# Design review: a minibinder against a DUF2383 domain-containing protein

The target was a DUF2383 domain-containing protein from Salinisphaera.

Target sequence: MVTLVGNESELTDLLQNLVRLDYDAIDAYDAAIERLEDTKAQEMLRAFRKDHERHIADLTPHITGLGAEVPAGSGPKHLLTEGKVKVAALAGDSAILTAMATNEVETESAYRSASERDDVDGELAEKLRAGMADEARHKEWMKERA

Starting binder: DDDDADDNAAFVPLLQAFFQAAQRVIDDPKLDEEIDRLLERYKKVATPKQFEAIKKYGDEIREFRRAQ

Co-folded model of the target and the binder:
Amino acid sequence: MVTLVGNESELTDLLQNLVRLDYDAIDAYDAAIERLEDTKAQEMLRAFRKDHERHIADLTPHITGLGAEVPAGSGPKHLLTEGKVKVAALAGDSAILTAMATNEVETESAYRSASERDDVDGELAEKLRAGMADEARHKEWMKERA
Amino acid sequence: DDDDADDNAAFVPLLQAFFQAAQRVIDDPKLDEEIDRLLERYKKVATPKQFEAIKKYGDEIREFRRAQ
């Protein structure tokens, strides 16, 4: 049973699920930006959201190169990632940023696991490590601001 | 600033624990009991509105697992 992204047996499934995670993240970012009162936090999250869009663009040629279809949107975990933000918003900006940081931990873990696979090298490995680093940077900013 | 960004300081730490347990319940049905225990702790510190929202979130997670 594969429910944690990053440990799929097939590389194609893993990359497709990473794209779905990035779409899930974008939806959560939109929910957070809409609800945050701190305008500096809103600006930073808009920039971090663009990083998730870039992750999708970076993975796209690798997925098509494997002969697979690129996901066009969020996966079933959308309810988990966006839902955290909506619940957290009832407790204010600090809770919103805390919820967002937990989402970034999950995405960082998925990218880390993907980058450590034996069948990942070259440009794909570089893109996966860059995505992991982006998630760590997002997470740390959110934790510091929260 | 005297204005605490959190309406309830005890609420935020329990949110993190709840979100972590909720993620794991998708993988492990035994963790339903952990969610119920966290909801009981949460009820003691949450406003009624906050509690209703997190309970609804927990129900949605269980529905998501059932659909898998």
């Amino acid at each position: 049973m594969v429910t944690l992204v990053g440990n799929e047996s097939e590389l194609t499934d893993l990359l497709q699920n990473l794209v779905r995670l990035d779409y899930d993240a974008i939806d959560a970012y939109d929910a957070a930006i809409e609800r945050l009162e701190d305008t500096k936090a809103q600006e930073m999250l808009r920039a971090f959201r663009k990083d998730h869009e870039r992750h999708i663009a970076d993975l796209t040629p690798h997925i098509t190169g494997l002969g697979a279809e690129v996901p066009a949107g969020s996966g079933p975990k959308h309810l988990l990632t966006e839902g955290k933000v909506k619940v957290a918003a009832l407790a204010g900006d600090s809770a919103i940023l805390t919820a967002m940081a937990t989402n970034e931990v999950e995405t960082e873990s998925a990218y880390r696991s993907a980058s450590e696979r034996d069948d990942v090298d070259g440009e794909l490995a570089e893109k996966l490590r860059a995505g992991m680093a982006d998630e760590a940077r997002h997470k740390e900013w959110m934790k510091e601001r929260a | 600033d005297d204005d605490d960004a959190d309406d309830n300081a005890a609420f935020v730490p329990l949110l993190q624990a709840f979100f972590q347990a909720a993620q794991r319940v998708i993988d492990d049905p035994k963790l339903d009991e952990e969610i119920d225990r966290l909801l009981e702790r949460y009820k003691k510190v949450a406003t009624p509105k906050q509690f209703e929202a997190i309970k609804k979130y927990g129900d949605e997670i269980r529905e998501f697992r059932r659909a898998q």

All structures and binding outcomes here were predicted by computation, and none was measured in an assay.

## Step 1: A5→V + A53→Y + I54→T

Binder A5 grazed target S94. In the binder's third helix, A53 lay at the edge of target V87 and L90, and I54 packed against V87. Predicted binding was reduced, and the starting design was kept. The variant had no reliable bound arrangement, so its contacts could not be read. A bulky tyrosine or a polar threonine may have disturbed this hydrophobic patch.

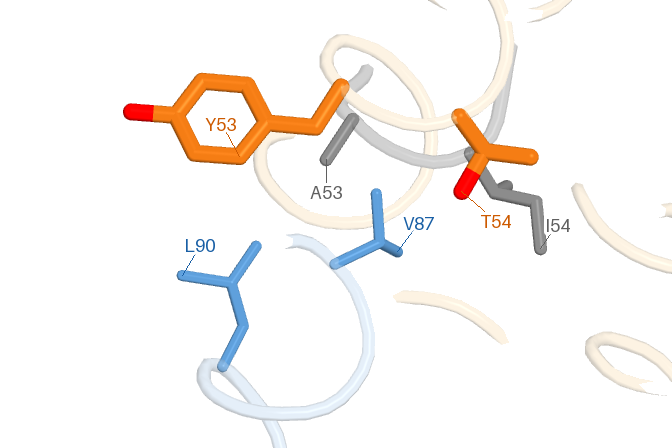
A53→Y and I54→T near target V87 and L90, with old side chains in gray, new ones in orange and target residues in blue. Throughout, dashed lines are the polar contacts of just the one model drawn; only those that persist from model to model count as bonds in the text.

## Step 2: F11→L + Q23→D

In the binder's first helix, F11 rested on target A91, while Q23 only brushed L80 and E106. Together the swaps greatly improved predicted binding, giving a new best design so far.

L11 still covered A91, and D23 formed a salt bridge with target K84, despite lying near the like-charged E106. Binder V12 gained packing on S94 and F19 on T102, while L15 left A88 and I26 left L80. The salt bridge was a plausible source of the gain, though neither swap was tested alone.

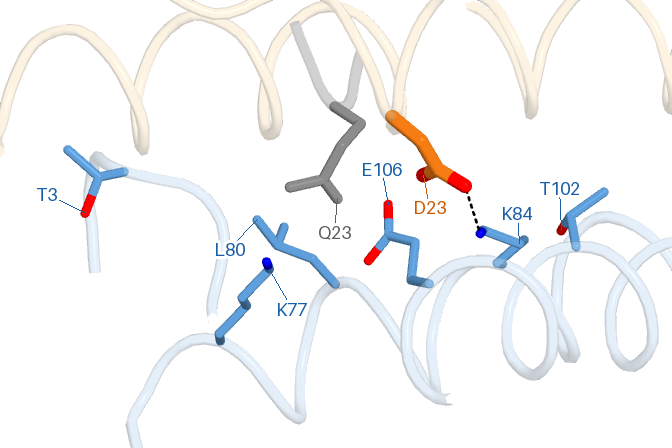
Q23→D among target L80, K84, T102 and E106.

## Step 3: V12→T + E60→I + F64→Y

Binder V12 sat against target S94, A95 and T98. On the third helix, E60 skimmed L80, and F64 lay across P76, K77 and L80. The combination reduced predicted binding and was dropped.

T12 held only T98. I60 reached target L79 and Y64 kept the phenylalanine's partners, but binder I61 came off L80. Threonine resembles valine with a hydroxyl in place of a methyl, which probably suited the surface around A95 less well.

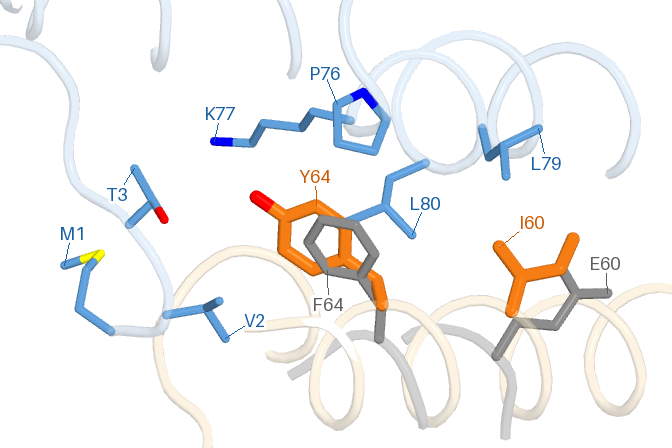
F64→Y and E60→I beside target P76, K77, L79 and L80.

## Step 4: V12→T + E60→I

Here binder V12, on target S94, A95 and T98, and E60, at the margin of L80, were swapped with F64 left in place. Predicted binding was sharply reduced. T12 again kept only T98, I60 hardly met L80, and I61 lost its packing there. The milder setback in step 3 suggested that Y64 had offset some of the cost.

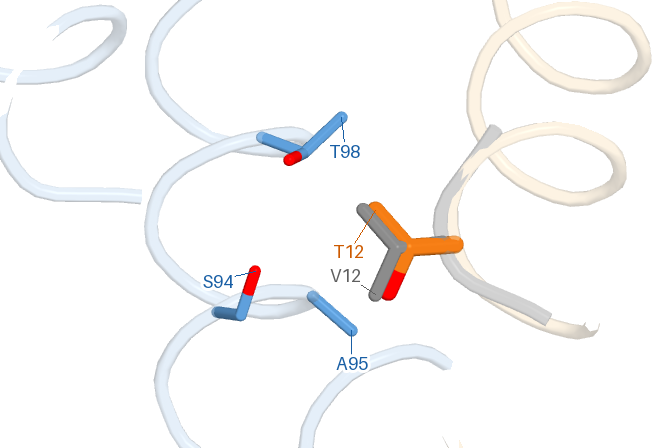
V12→T facing target S94, A95 and T98.

## Step 5: V12→T + F64→Y

This pair altered the binder's V12 contact with target S94, A95 and T98 and its F64 contact with P76, K77 and L80. The result was reduced predicted binding. Y64 preserved the ring's contacts, whereas T12 gave up S94 and A95, making threonine the likelier liability.

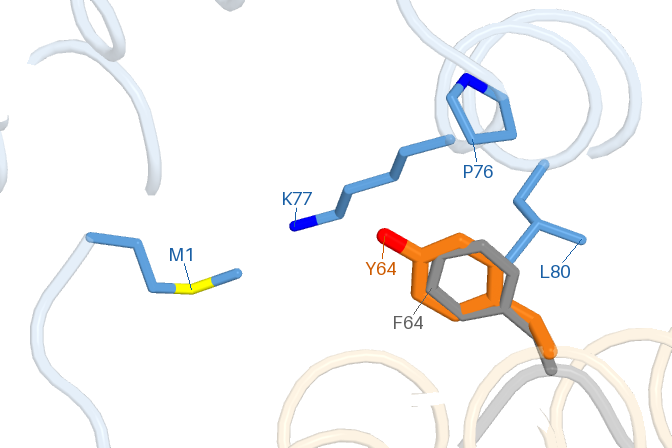
F64→Y against target P76, K77 and L80.

## Step 6: V12→T + D27→G + F64→Y

The same swaps at binder V12 and F64 were joined by one at D27, a first-helix residue with no lasting target contact in the best design so far. Predicted binding was reduced by a wide margin.

The contacts of T12 and Y64 matched step 5, and G27 made none, so contacts did not explain the extra loss. Glycine's flexibility may have loosened the helix.

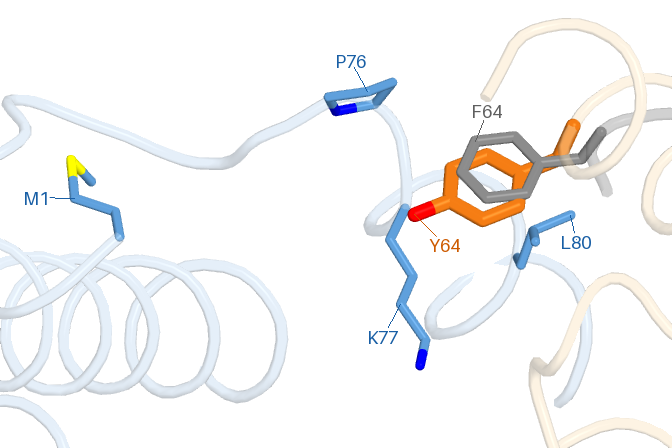
F64→Y with target P76, K77 and L80.

## Step 7: F19→W + F64→L

Binder F19 nestled among target K84, V87, A99 and T102, and F64 covered P76, K77 and L80. Exchanging both rings greatly reduced predicted binding.

W19 retained K84 and A99 but lost V87 and T102, and L64 had no stable hold on the target. Tryptophan may have been too large for its site, and leucine too short to replace a flat ring.

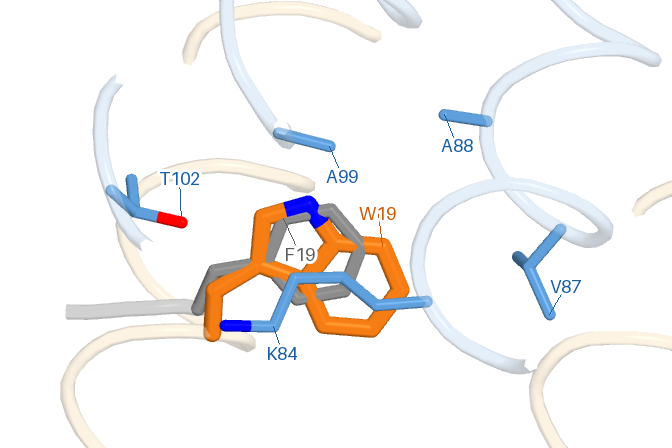
W19 replacing F19 among target K84, V87, A99 and T102.

## Step 8: E60→S + I61→V + F64→Y

All these binder residues faced target L80: E60 touched it lightly, I61 packed on it, and F64 spanned it along with P76 and K77. Predicted binding was improved, and this became the best design so far, retaining L11 and D23.

S60, V61 and Y64 kept essentially the same partners, so the contacts offered no clear explanation. Smaller neighbors may have let the ring settle better. Steps 3 and 4 also hinted at a benefit from tyrosine, but its share here was not isolated.

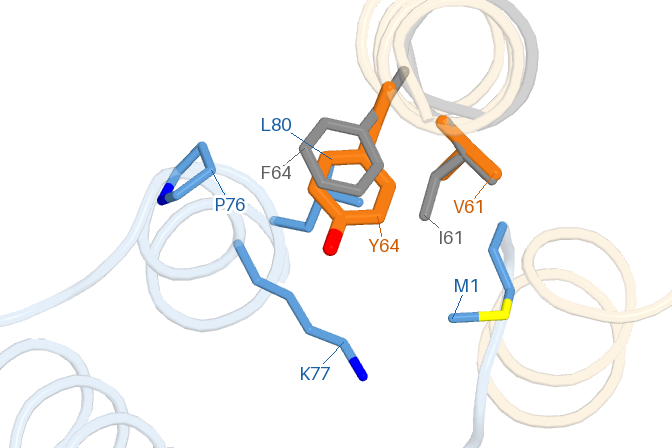
F64→Y and I61→V near target P76, K77 and L80.

## Step 9: V12→T + D27→G

In the updated binder, V12 still lay on target S94, A95 and T98, and D27 now packed against L4 in the target's N-terminal loop. A large reduction in predicted binding followed. T12 touched only T98 and G27 lost L4, so both ends of the first helix probably had a looser grip.

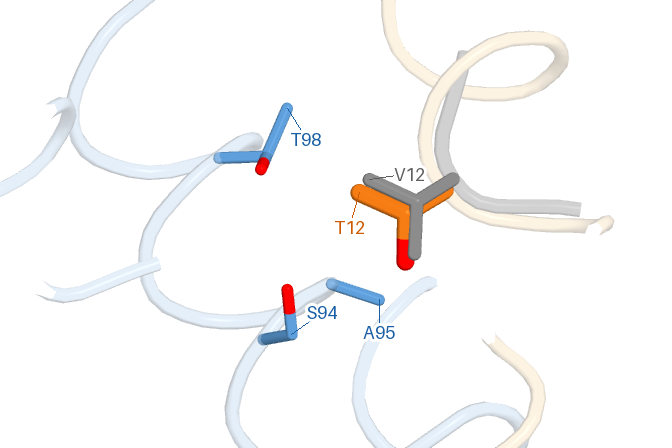
V12→T next to target S94, A95 and T98.

## Step 10: V12→T + D27→G + S60→I

The swaps at binder V12, on the target's A95 patch, and D27, on L4, were repeated with one at S60, on the fringe of L80. Predicted binding was again strongly reduced.

I60 only grazed L79 and L80. Binder N8 gained a hydrogen bond to the backbone of target A91, which apparently could not offset the same lost packing as in step 9.

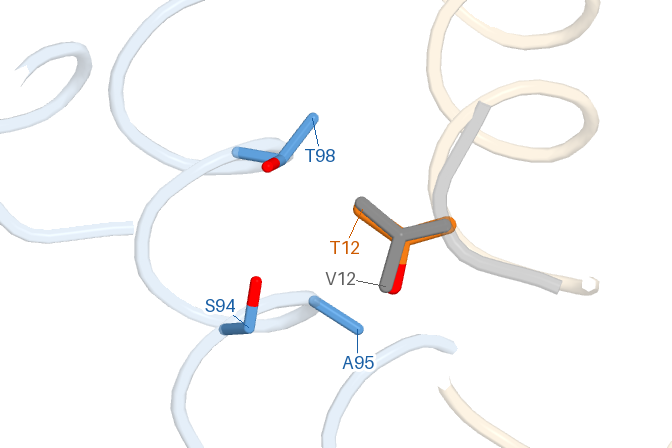
T12 in place of V12, with target S94, A95 and T98.

## Step 11: D6→E + V12→T + K30→N

Binder D6, in the first helix, and K30, in the second, had no persistent target contacts, while V12 met S94, A95 and T98. This set reduced predicted binding substantially.

N30 stayed clear of the target, and T12 once more kept only T98. The longer E6 brought its negative charge near target E37, possibly adding repulsion to the packing loss.

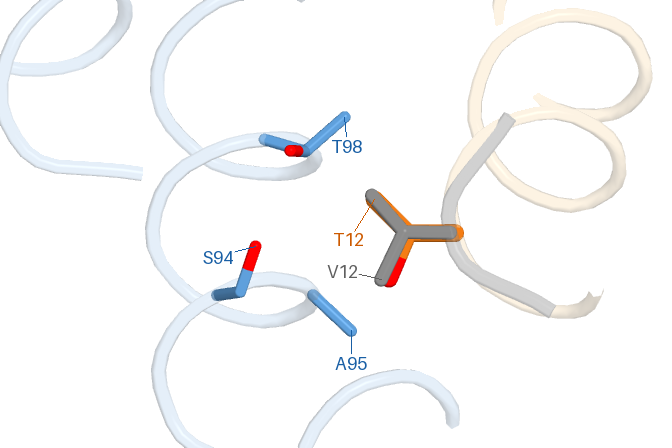
V12→T alongside target S94, A95 and T98.

## Step 12: N8→K + D27→G

Toward opposite ends of the binder's first helix, N8 leaned on target A91 and D27 on L4. With both replaced, predicted binding was reduced. Neither K8 nor G27 made a lasting contact, and either loss could have mattered, even with V12 intact.

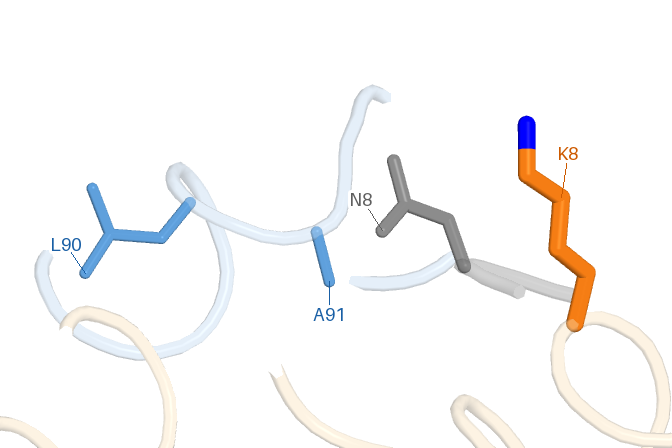
N8→K near target L90 and A91.

## Step 13: A53→M + I54→L + V61→I

Along the binder's third helix, A53 brushed target V87 and L90, I54 pressed on V87, and V61 on L80. These hydrophobic swaps left predicted binding reduced.

M53 packed on L90, L54 kept V87, and I61 kept L80, so no lost packing accounted for the result. The extra bulk or altered branching may have fitted less comfortably.

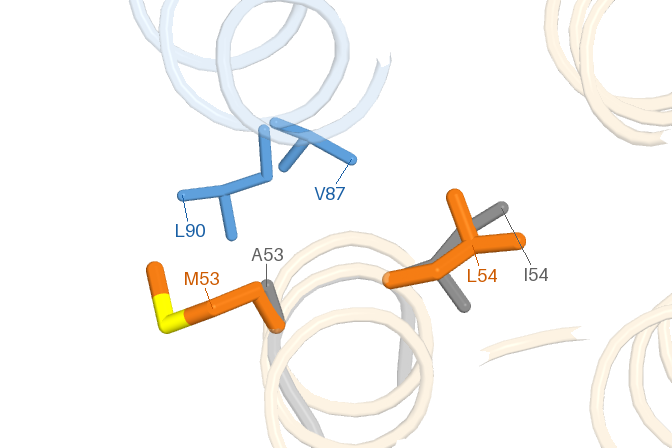
A53→M and I54→L opposite target V87 and L90.

## Step 14: N8→K + V12→T

A helical turn apart on the binder, N8 touched target A91 and V12 touched S94, A95 and T98. The pair reduced predicted binding.

This time K8 lay on A91 and G92, but T12 kept only T98, and binder D23 lost its packing on E106. The lysine's added contact seemingly fell short of compensating.

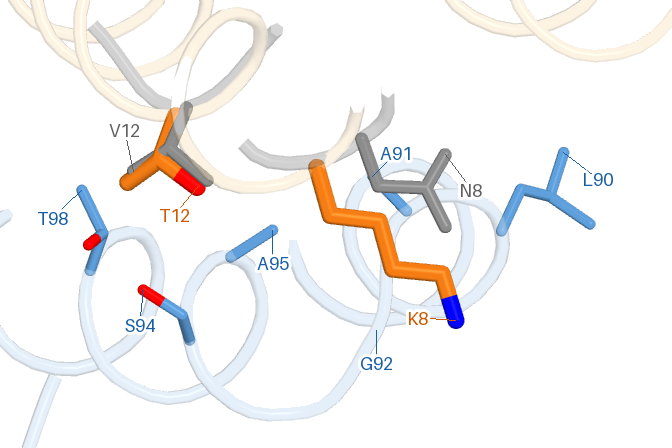
V12→T and N8→K along target A91, G92, S94, A95 and T98.

## Step 15: Q16→Y + D23→S + D27→S

Binder Q16 rested on target T98, D23 paired with K84 while sitting against E106, and D27 met L4. For this variant, predicted binding was reduced.

Y16 extended to T102, S23 hydrogen-bonded to K84 and E106, and binder I26 gained target V2, while S27 only skimmed V2 and L4. Neutral hydrogen bonds may have been a poor trade for the salt bridge, although the other swaps could also have contributed.

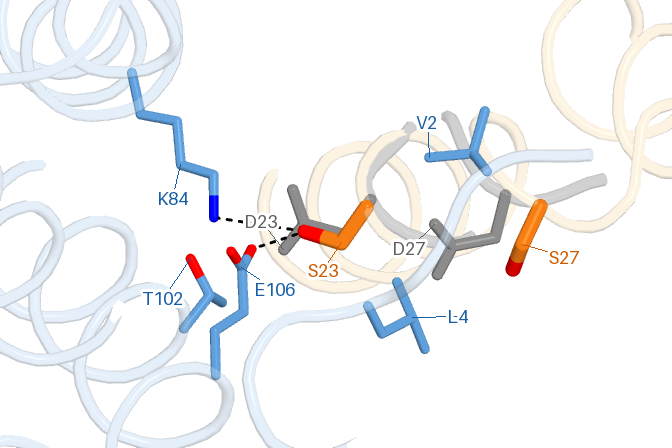
D23→S and D27→S with target V2, L4, K84 and E106.

## Step 16: F19→L + Y64→F

Binder F19 filled the space among target K84, V87, A99 and T102, and Y64 lay over P76, K77 and L80. Predicted binding was greatly reduced, and no dependable bound structure emerged.

Phenylalanine at 64 had supported a defined interface earlier, so L19 was the stronger suspect. Together with step 7, this suggested that position 19 needed phenylalanine's particular size and shape.

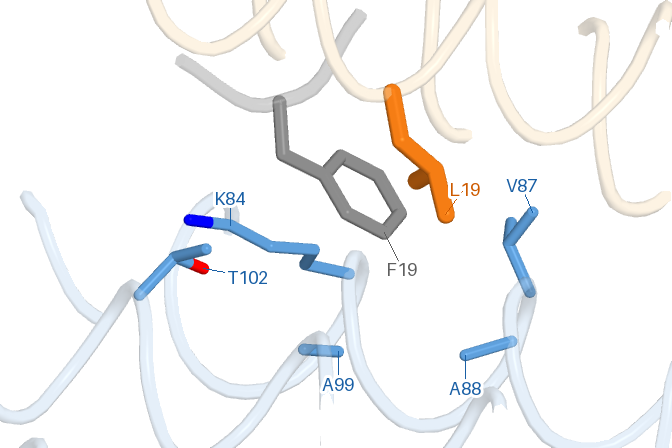
F19→L amid target K84, V87, A99 and T102.

## Step 17: L11→E + D23→S + K49→H

Binder L11 covered target A91, D23 bridged to K84 beside E106, and K49, on the third helix, packed against L90. The swaps brought a steep reduction in predicted binding.

E11 stayed on A91, placing a charge against a nonpolar residue, and S23 had no stable contact. H49 kept L90 and hydrogen-bonded to its backbone. Binder E63 and Y64 gained L79 and A67 gained P76, but F19 lost A99 and T102, and D27 lost L4. The binder appeared to have shifted at the first helix's expense.

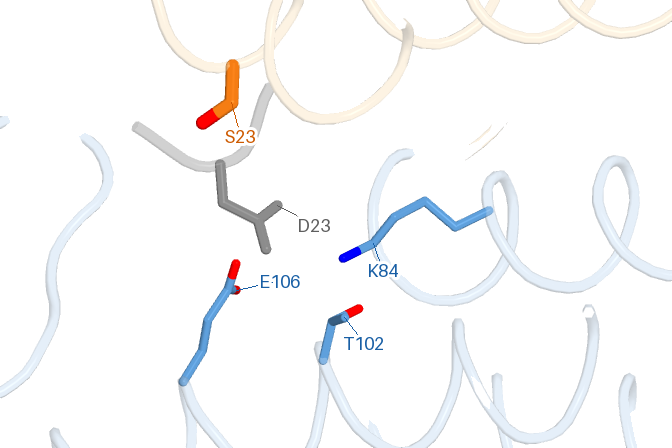
D23→S near target K84, T102 and E106.

## Step 18: Q16→K + D23→A

Binder Q16 packed on target T98, and D23 lay between K84 and E106. Replacing them reduced predicted binding.

K16 kept T98 and A23 still touched E106, but the salt bridge disappeared, as did the contact of binder D27 with L4. Attraction to K84 had probably been worth more than relief from the repulsion of E106.

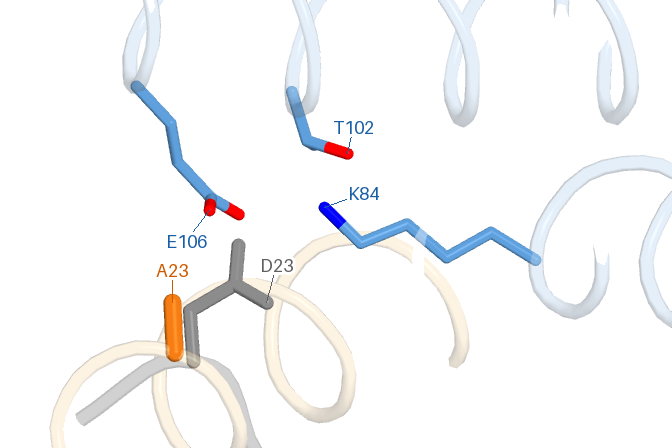
D23→A beside target K84, T102 and E106.

## What this target wants from a binder

The best design overall came from step 8. It carried F11→L + Q23→D + E60→S + I61→V + F64→Y, and its predicted binding was greatly improved over the start, with a confidently modelled interface.

Final binder: DDDDADDNAALVPLLQAFFQAADRVIDDPKLDEEIDRLLERYKKVATPKQFEAIKKYGDSVREYRRAQ

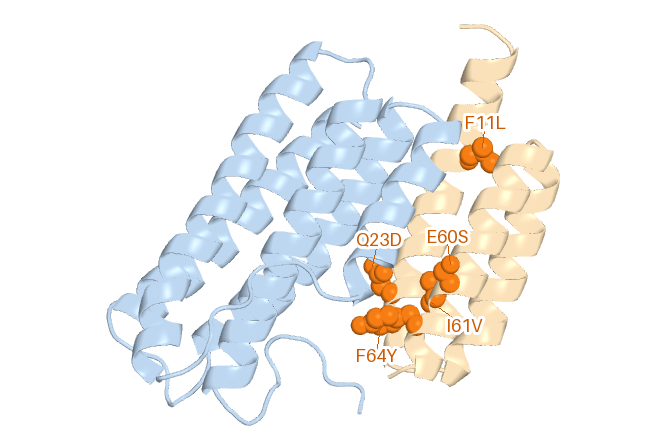
The final complex, with the target in pale blue, the binder in pale orange and side chains that differ from the start as orange spheres.

On the binder's first helix, the predictions favored nonpolar L11 and V12 against target A91 and A95, the F19 ring among K84, V87, A99 and T102, and an acidic D23 paired with K84. N8, Q16 and D27 added contacts with A91, T98 and L4.

On the third helix, they favored compact hydrophobic I54 and V61 against target V87 and L80, a small S60, and aromatic Y64 over P76, K77 and L80. Binder Y57 packed along L80, G83, K84 and V87, and Y57 and Q50 hydrogen-bonded to the backbone of L80 and L90 respectively. Neither was varied, so their importance was inferred from structure alone.

Because swaps always came in groups, most single-position preferences remained inferences. The predictions argued against threonine at 12, glycine at 27, a larger or smaller side chain at 19, removing the charge at 23, placing one at 11, adding bulk at 53 or 60, and losing the ring at 64.